The starting design was a 115-residue nanobody that lay with its three CDR loops and part of its framework against the target, a response regulatory domain-containing protein from the Patescibacteria group.

Target sequence: MPEKKTVLVIEDEPSLQEALKLKLGKAGVEVFTASSGEEALEVLKTLRPTLVSLDLLLPKINGLEVLRQIRQNPETANLPVIVVSVSGGNEKLRQAFSFNVVDYIIKSEYTIEEIVKKLKEVLKNL

Starting nanobody: QVQLVESGGGLVQAGGSLRLSCAASGFTSPIFNMYWYRQAPGKEREWVAAITASEGRTEYADSVKGRFTISRDNAKNTVYLQMNSLKPEDTAVYYCYVISGDGYWGQGTQVTVSA

Predicted starting complex, target first:
């Protein structure tokens, strides 16, 4: 029996968060959500998802700081993270690369359906 | 299983060029970022270059920017590092790296740049 794949979606925009949850859920993916960096780090104290989808623009602590903390914690240091963000600036990309992210996609360049397809493809290869 | 095999290293005089290859197997590489790292004797392994899966975006460590070029051939599951204008301080073992669940390193290829 193949193991059920799980995704933690870290996204503060409610309509996008809900759309990702619904569409991934229809594809048989168990989806957990967090609307802030603090909530995400709290969830990750006990949840070990197959993949984290991380928006870098989050309220309070930013997504790069969340990513740094994920990598510094030995229990989550190798957790696969894909960045799904509005921002593609060179400095953010360099910082994401230094934390070994699986991919970096810019939300405005993709439809929600295309983002879901990319997440599903990554999950199939994990 | 995921395997990464680097090749193309060697001895070259300062100012010369080398092209490294990293052949990947055991996964579909077009959906993961690919990285080059290097480790000089007595130093920590350091990031050199990376290329994104989705849009082929590249970034480089400042010490190699303008001299090194990372590229990928998705049909061959291979990533390349073209190294031009080599300097003695580029001497290191060069490693390919991917994270696709666990992180996977190649065994490395030695690059030696003589003065």

Numbering runs sequentially along each chain, without an antibody scheme. The binder's Asn33, Tyr35, Ala50, Thr52 and Glu59 surrounded the target's helical Phe97. CDR1 also hydrogen-bonded to the target backbone at Val101 and Val102, CDR2 reached target Asp103, and CDR3 rested against target Asn100.

Every structure and outcome described here was computationally predicted rather than measured. Each mutant was made from, and compared with, the best design so far, called the reference.

The first mutant was F32L + I99L. In CDR1, Phe32 had rested against target Val102, Asn125 and Leu126, while Ile99 in CDR3 had touched target Asn100. After these substitutions, the binder was predicted to hold the target more loosely than the reference did. No reliable pose emerged. Both positions stayed hydrophobic, so size or shape may have mattered at one or both.

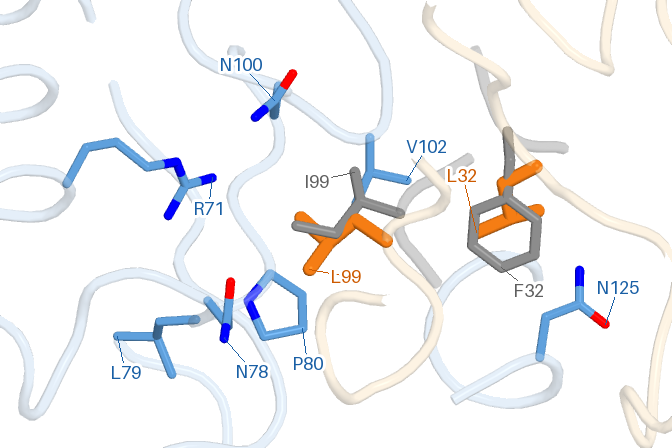
F32L + I99L near target Asn100, Val102 and Asn125, with old side chains gray, new ones orange and target residues blue. These views use one predicted model apiece and draw its polar contacts as dashes; the description keeps to bonds found in a majority of the models.

N33T + A53S + E59K altered CDR1 and CDR2. Binder Asn33 had hydrogen-bonded to the target backbone, Ala53 had bonded through its own backbone to target Asp103, and Glu59 had formed a salt bridge with target Arg94. The combination was a setback for predicted binding. The mutant could not be placed with confidence. Lysine facing that arginine could have been repulsive, though its effect was not isolated.

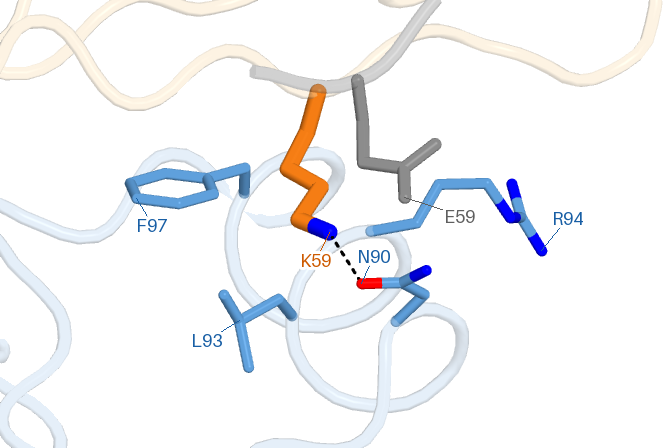
E59K beside target Asn90, Leu93, Arg94 and Phe97.

S54R + R57K lay within CDR2. Ser54 had hydrogen-bonded to target Asp103 and Lys118, and Arg57 had lain along target Leu93 and Ile106 while pairing with Glu109. Swapped into the reference, the pair impaired modelled binding. Its geometry was uncertain, but an arginine near target Lys118 may have brought crowding and like charges together.

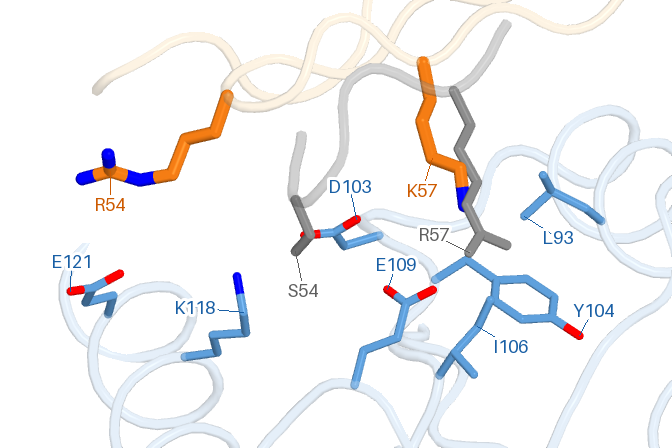
S54R + R57K with target Leu93, Asp103, Glu109 and Lys118.

F27Y + G101W changed the edges of the interface. Phe27 in CDR1 had grazed target Asn125, and Gly101 in CDR3 had only brushed target Asn78, Pro80 and Leu126. The prediction flagged an affinity gain, and this mutant became the reference. Trp101 packed against target Arg48, Thr76, Leu79 and Pro80 and hydrogen-bonded to the backbone of Pro49, whereas binder Tyr27 found no lasting contact. The large indole probably helped by reaching target loops that glycine could not, although the substitutions were tested together.

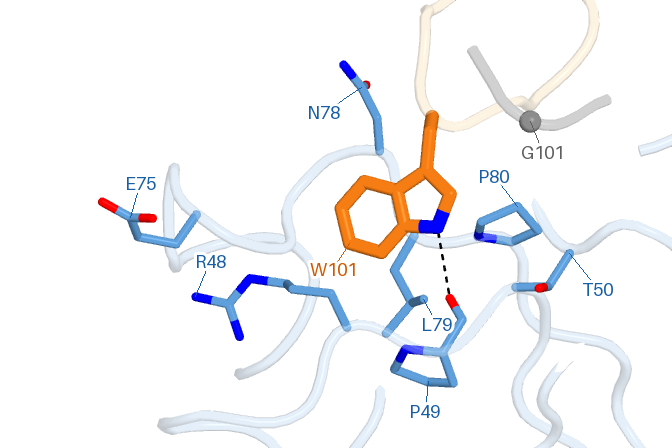
G101W among target Arg48, Pro49, Leu79 and Pro80.

In Y35H + E59N, the CDR1 tyrosine had touched target Phe97 and Asn100 and bonded to the backbone of Val101, and the CDR2 glutamate had paired with target Arg94. In a word, predicted binding was worse. His35 engaged only target Asn100, and Asn59 met target Arg94 and Phe97 without a salt bridge. Either the shorter ring or the missing charge could have been responsible.

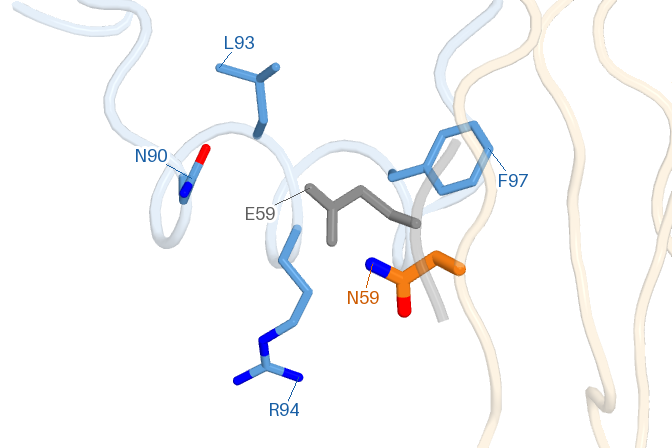
E59N beside target Leu93, Arg94 and Phe97.

N33V + T52S came next. Asn33 in CDR1 had bonded to the backbone of target Val101 and Val102, and Thr52 in CDR2 had leaned on target Phe97. With this pair, the modelled binder held on more tightly, and both substitutions were carried forward. Val33 kept the main-chain bond to target Val102 and packed against Phe97, Val102 and Asp103. Ser52 only skimmed the target, and binder Glu59 lost its salt bridge. A compact nonpolar side chain may have suited this largely hydrophobic spot well enough to outweigh the lost polar contacts.

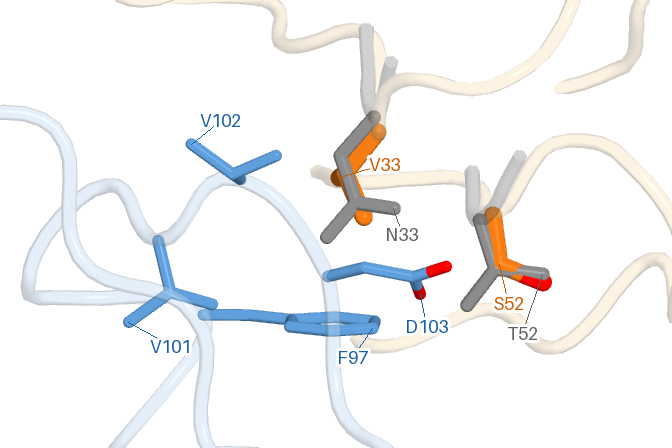
N33V + T52S with target Phe97, Val101, Val102 and Asp103.

W101F + G103I changed CDR3, where Trp101 had spanned the target loops around Arg48 and Pro80 and Gly103 had brushed target Asn78. Introduced into this binder, the pair was a large setback for predicted binding. No dependable pose resulted. Phenylalanine is smaller than tryptophan and lacks its hydrogen-bond donor, while isoleucine may have strained a loop that relied on glycine's flexibility.

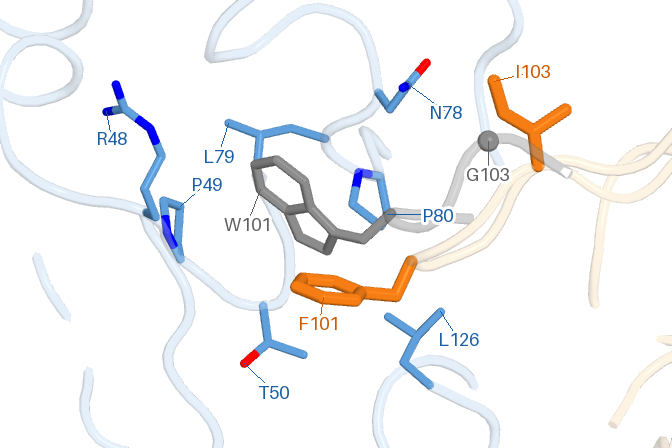
W101F + G103I near target Arg48, Pro49, Asn78 and Pro80.

I31R + F32I replaced neighbours in CDR1. Ile31 had covered target Glu121, Val122 and Asn125, and Phe32 had contacted target Val102, Val122, Asn125 and Leu126. The swap impaired computed binding. Arg31 still touched target Glu121 but approached the like charge of Lys118, and Ile32 reached only target Val102. New hydrogen bonds elsewhere apparently did not make up for thinner packing on the target's terminal helix.

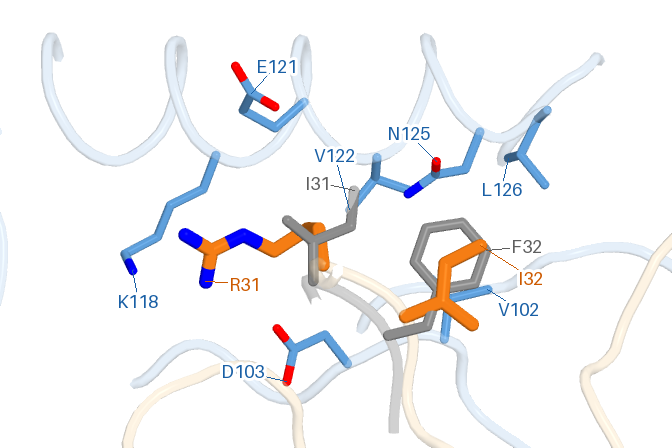
I31R + F32I with target Val102, Lys118, Glu121 and Asn125.

F32Y + V33N + W101G added a hydroxyl to the CDR1 ring beside target Val122 and Leu126 and restored two starting residues. Val33 had sat against target Phe97, Val102 and Asp103, and Trp101 against the target's Arg48 and Pro80 loops. The calculation flagged a large affinity loss. There was no trustworthy pose to inspect, but giving up the valine and tryptophan packing was a plausible cause, and the tyrosine may have added to it.

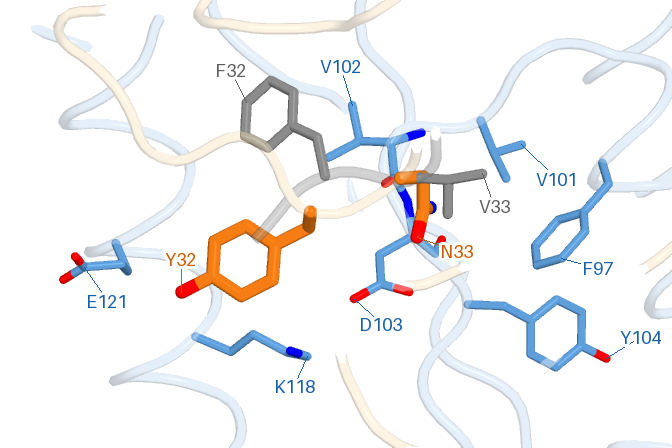
F32Y + V33N laid onto the reference pose, near target Phe97, Val102 and Asp103.

In F32Y + E59D, Phe32 had occupied the same patch, and Glu59 in CDR2 had lain against target Leu93, Arg94 and Phe97. Put briefly, predicted binding was far worse. Tyr32 no longer touched target Leu126. Asp59 gained a salt bridge to target Arg94 but lost Leu93, and framework Trp47 came away from target Arg94 and Ser98. The result suggested that a new charge pair need not compensate for lost packing.

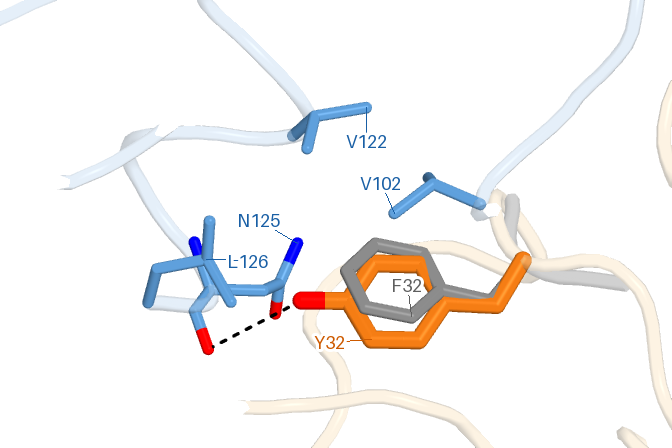
F32Y beside target Val102, Val122, Asn125 and Leu126.

F32W + G103N enlarged both the CDR1 ring that had met target Val122 and the CDR3 residue that had grazed target Asn78. Afterwards, the binder was expected to hold on far more loosely than the reference. Trp32 lost target Val122 but kept its other partners, Asn103 packed against target Asn78, and binder Ser54 gained hydrogen bonds. These contacts did not explain so large a drop.

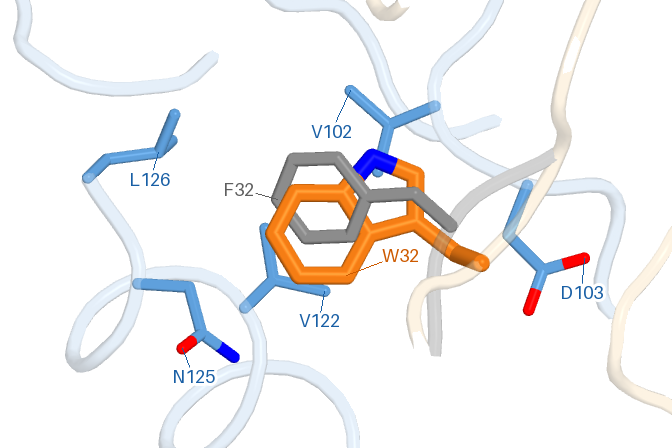
F32W with target Val102, Val122, Asn125 and Leu126.

S52D + G103D put acids into CDR2 and CDR3. Ser52 had made glancing contact with target Phe97 and Asp103, as had Gly103 with target Asn78. Together they were a major setback for modelled binding. The pose was unresolved. Repulsion between binder Asp52 and target Asp103 was one possibility, and loss of the flexible glycine was another.

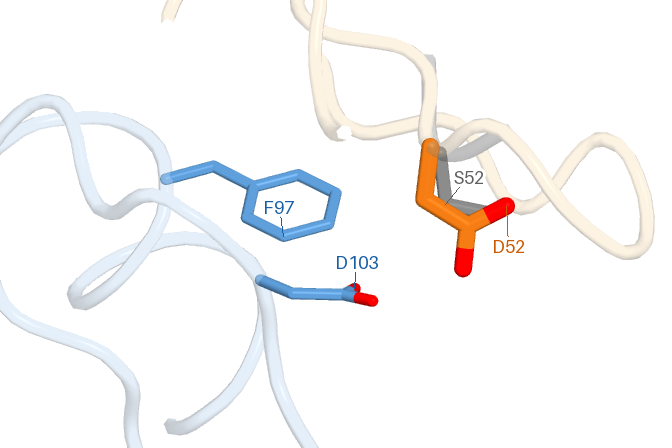
S52D laid onto the reference pose, beside target Phe97 and Asp103.

F32L + A50Y shrank the CDR1 residue that had stretched from target Val102 to Leu126 and enlarged the CDR2 alanine that had touched target Phe97. In the reference, this exchange severely impaired predicted binding. Leu32 retained only target Asn125. Tyr50 met target Phe97 and hydrogen-bonded to Asp103 and the backbone of Val102, but binder Val33 lost its main-chain bond and much of its packing. The bulky tyrosine may have made its contacts at the expense of CDR1.

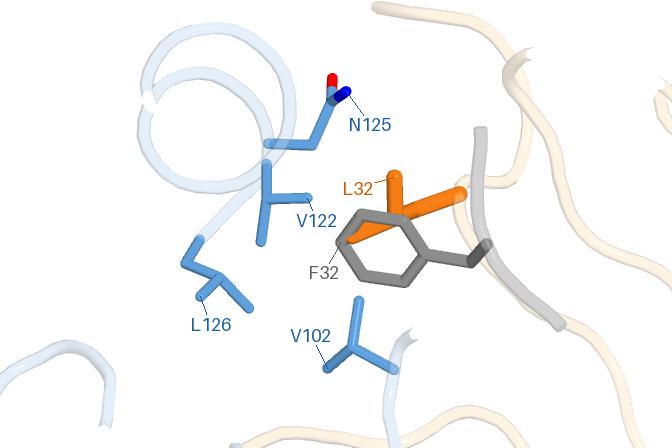
F32L near target Val102, Val122, Asn125 and Leu126.

S52D + W101G replaced the CDR2 serine near target Asp103 and the CDR3 tryptophan that had bonded to the backbone of target Pro49. The prediction flagged a steep fall in affinity. No clear binding arrangement emerged. Each substitution had already appeared in another poorly performing mutant, consistent with charge repulsion and a lost anchor, but neither was tested alone.

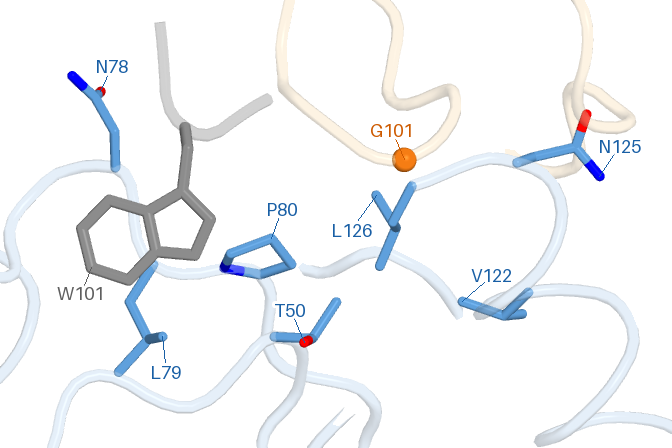
W101G laid onto the reference pose, near target Asn78, Leu79 and Pro80.

Y27F + S54L + E59Q involved CDR1 and CDR2. Tyr27 had lacked a steady partner, Ser54 had just reached target Lys118, and Glu59 had rested on target Leu93, Arg94 and Phe97. In a word, predicted binding was better, and this mutant became the reference. Leu54 packed against target Lys118, Glu121 and Val122, with its backbone bonded to Asp103. Gln59 kept the glutamate's packing and added a hydrogen bond to target Asn90.

CDR1 shifted its contacts too: Phe27 met target Asn125, and binder Thr28, Ser29 and Ile31 gained hydrogen bonds to the end of that helix, while Phe32 left target Val102 and Val122. Leucine may have benefited from the nonpolar stems of lysine and glutamate, but the gain could not be assigned to one substitution.

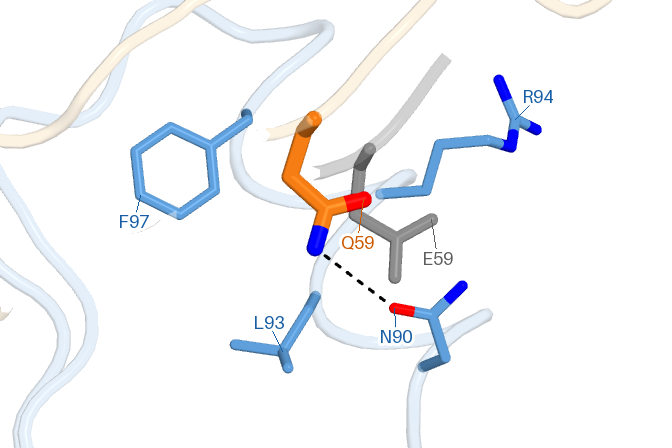
E59Q beside target Asn90, Leu93, Arg94 and Phe97.

In S29G + W101Y, Ser29 of CDR1 had hydrogen-bonded to target Glu121 and Asn125, and Trp101 of CDR3 had covered target Arg48, Thr76, Leu79 and Pro80. After the change, the binder's predicted hold was far looser than the reference's. Its position could not be established. Glycine may have slackened CDR1, and tyrosine, like phenylalanine, may have been unable to reproduce the indole's shape and hydrogen bond.

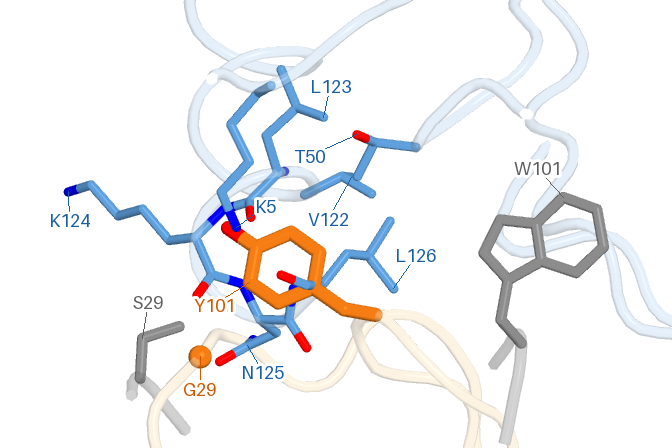
S29G + W101Y laid onto the reference pose, near target Thr50, Lys124, Asn125 and Leu126.

Y35R + Y97Q exchanged two binder tyrosines. Tyr35 in CDR1 had packed against target Phe97 and Asn100 and bonded to the backbone of Phe97 and Val101, while Tyr97 in CDR3 had lightly touched target Asn78 and Asn100. The pair was a severe setback for computed binding. No convincing pose was found. As with histidine earlier, arginine at binder position 35 probably could not supply both tyrosine's ring packing and its well-placed hydroxyl, though the CDR3 substitution may also have mattered.

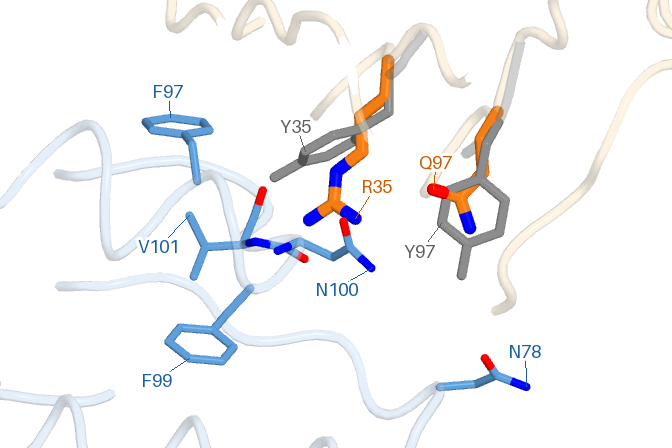
Y35R + Y97Q laid onto the reference pose, near target Asn78, Phe97, Asn100 and Val101.

The best design overall was the reference produced by Y27F + S54L + E59Q. With position 27 back to phenylalanine, it differed from the start by N33V + T52S + S54L + E59Q + G101W. It was predicted to bind far better than the starting nanobody, with moderate confidence in the modelled interface.

Final nanobody: QVQLVESGGGLVQAGGSLRLSCAASGFTSPIFVMYWYRQAPGKEREWVAAISALEGRTQYADSVKGRFTISRDNAKNTVYLQMNSLKPEDTAVYYCYVISWDGYWGQGTQVTVSA

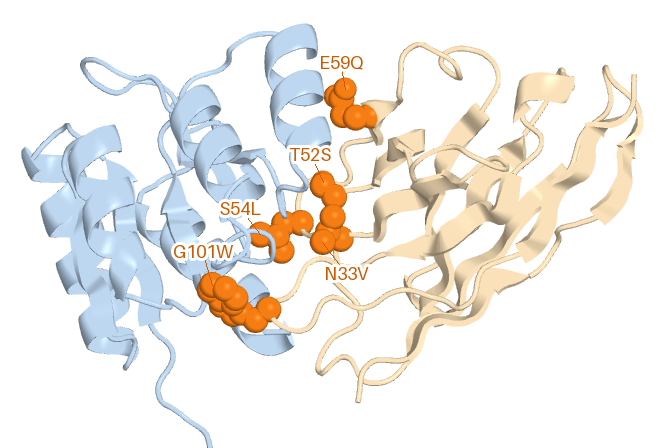
The whole final complex, with the target pale blue, the binder pale orange and side chains that differ from the start as orange spheres.

The predictions favored a binder that enclosed target Phe97 and hydrogen-bonded along the target loop from Asn100 to Asp103. On the binder, that meant tyrosine at 35, a compact valine at 33 and small uncharged residues at 50 and 52, supported by framework Tyr37 and Trp47. Around this centre, they favored tryptophan at 101 for the target's Arg48 and Pro80 loops, leucine at 54 for its terminal helix, arginine at 57 to pair with its Asp103, and glutamine at 59 to reach its Asn90 while covering Leu93.

They disfavored mutants with smaller residues at binder position 101, aspartate at 52, a large ring at 50, added positive charge at 31, 35, 54 or 59, or a replacement for Gly103. Every mutant that replaced binder Phe32 also fared worse, although that ring had no steady target contact in the final model. Because substitutions always came in groups, these preferences were best supported as combinations and remained inferences for any single position.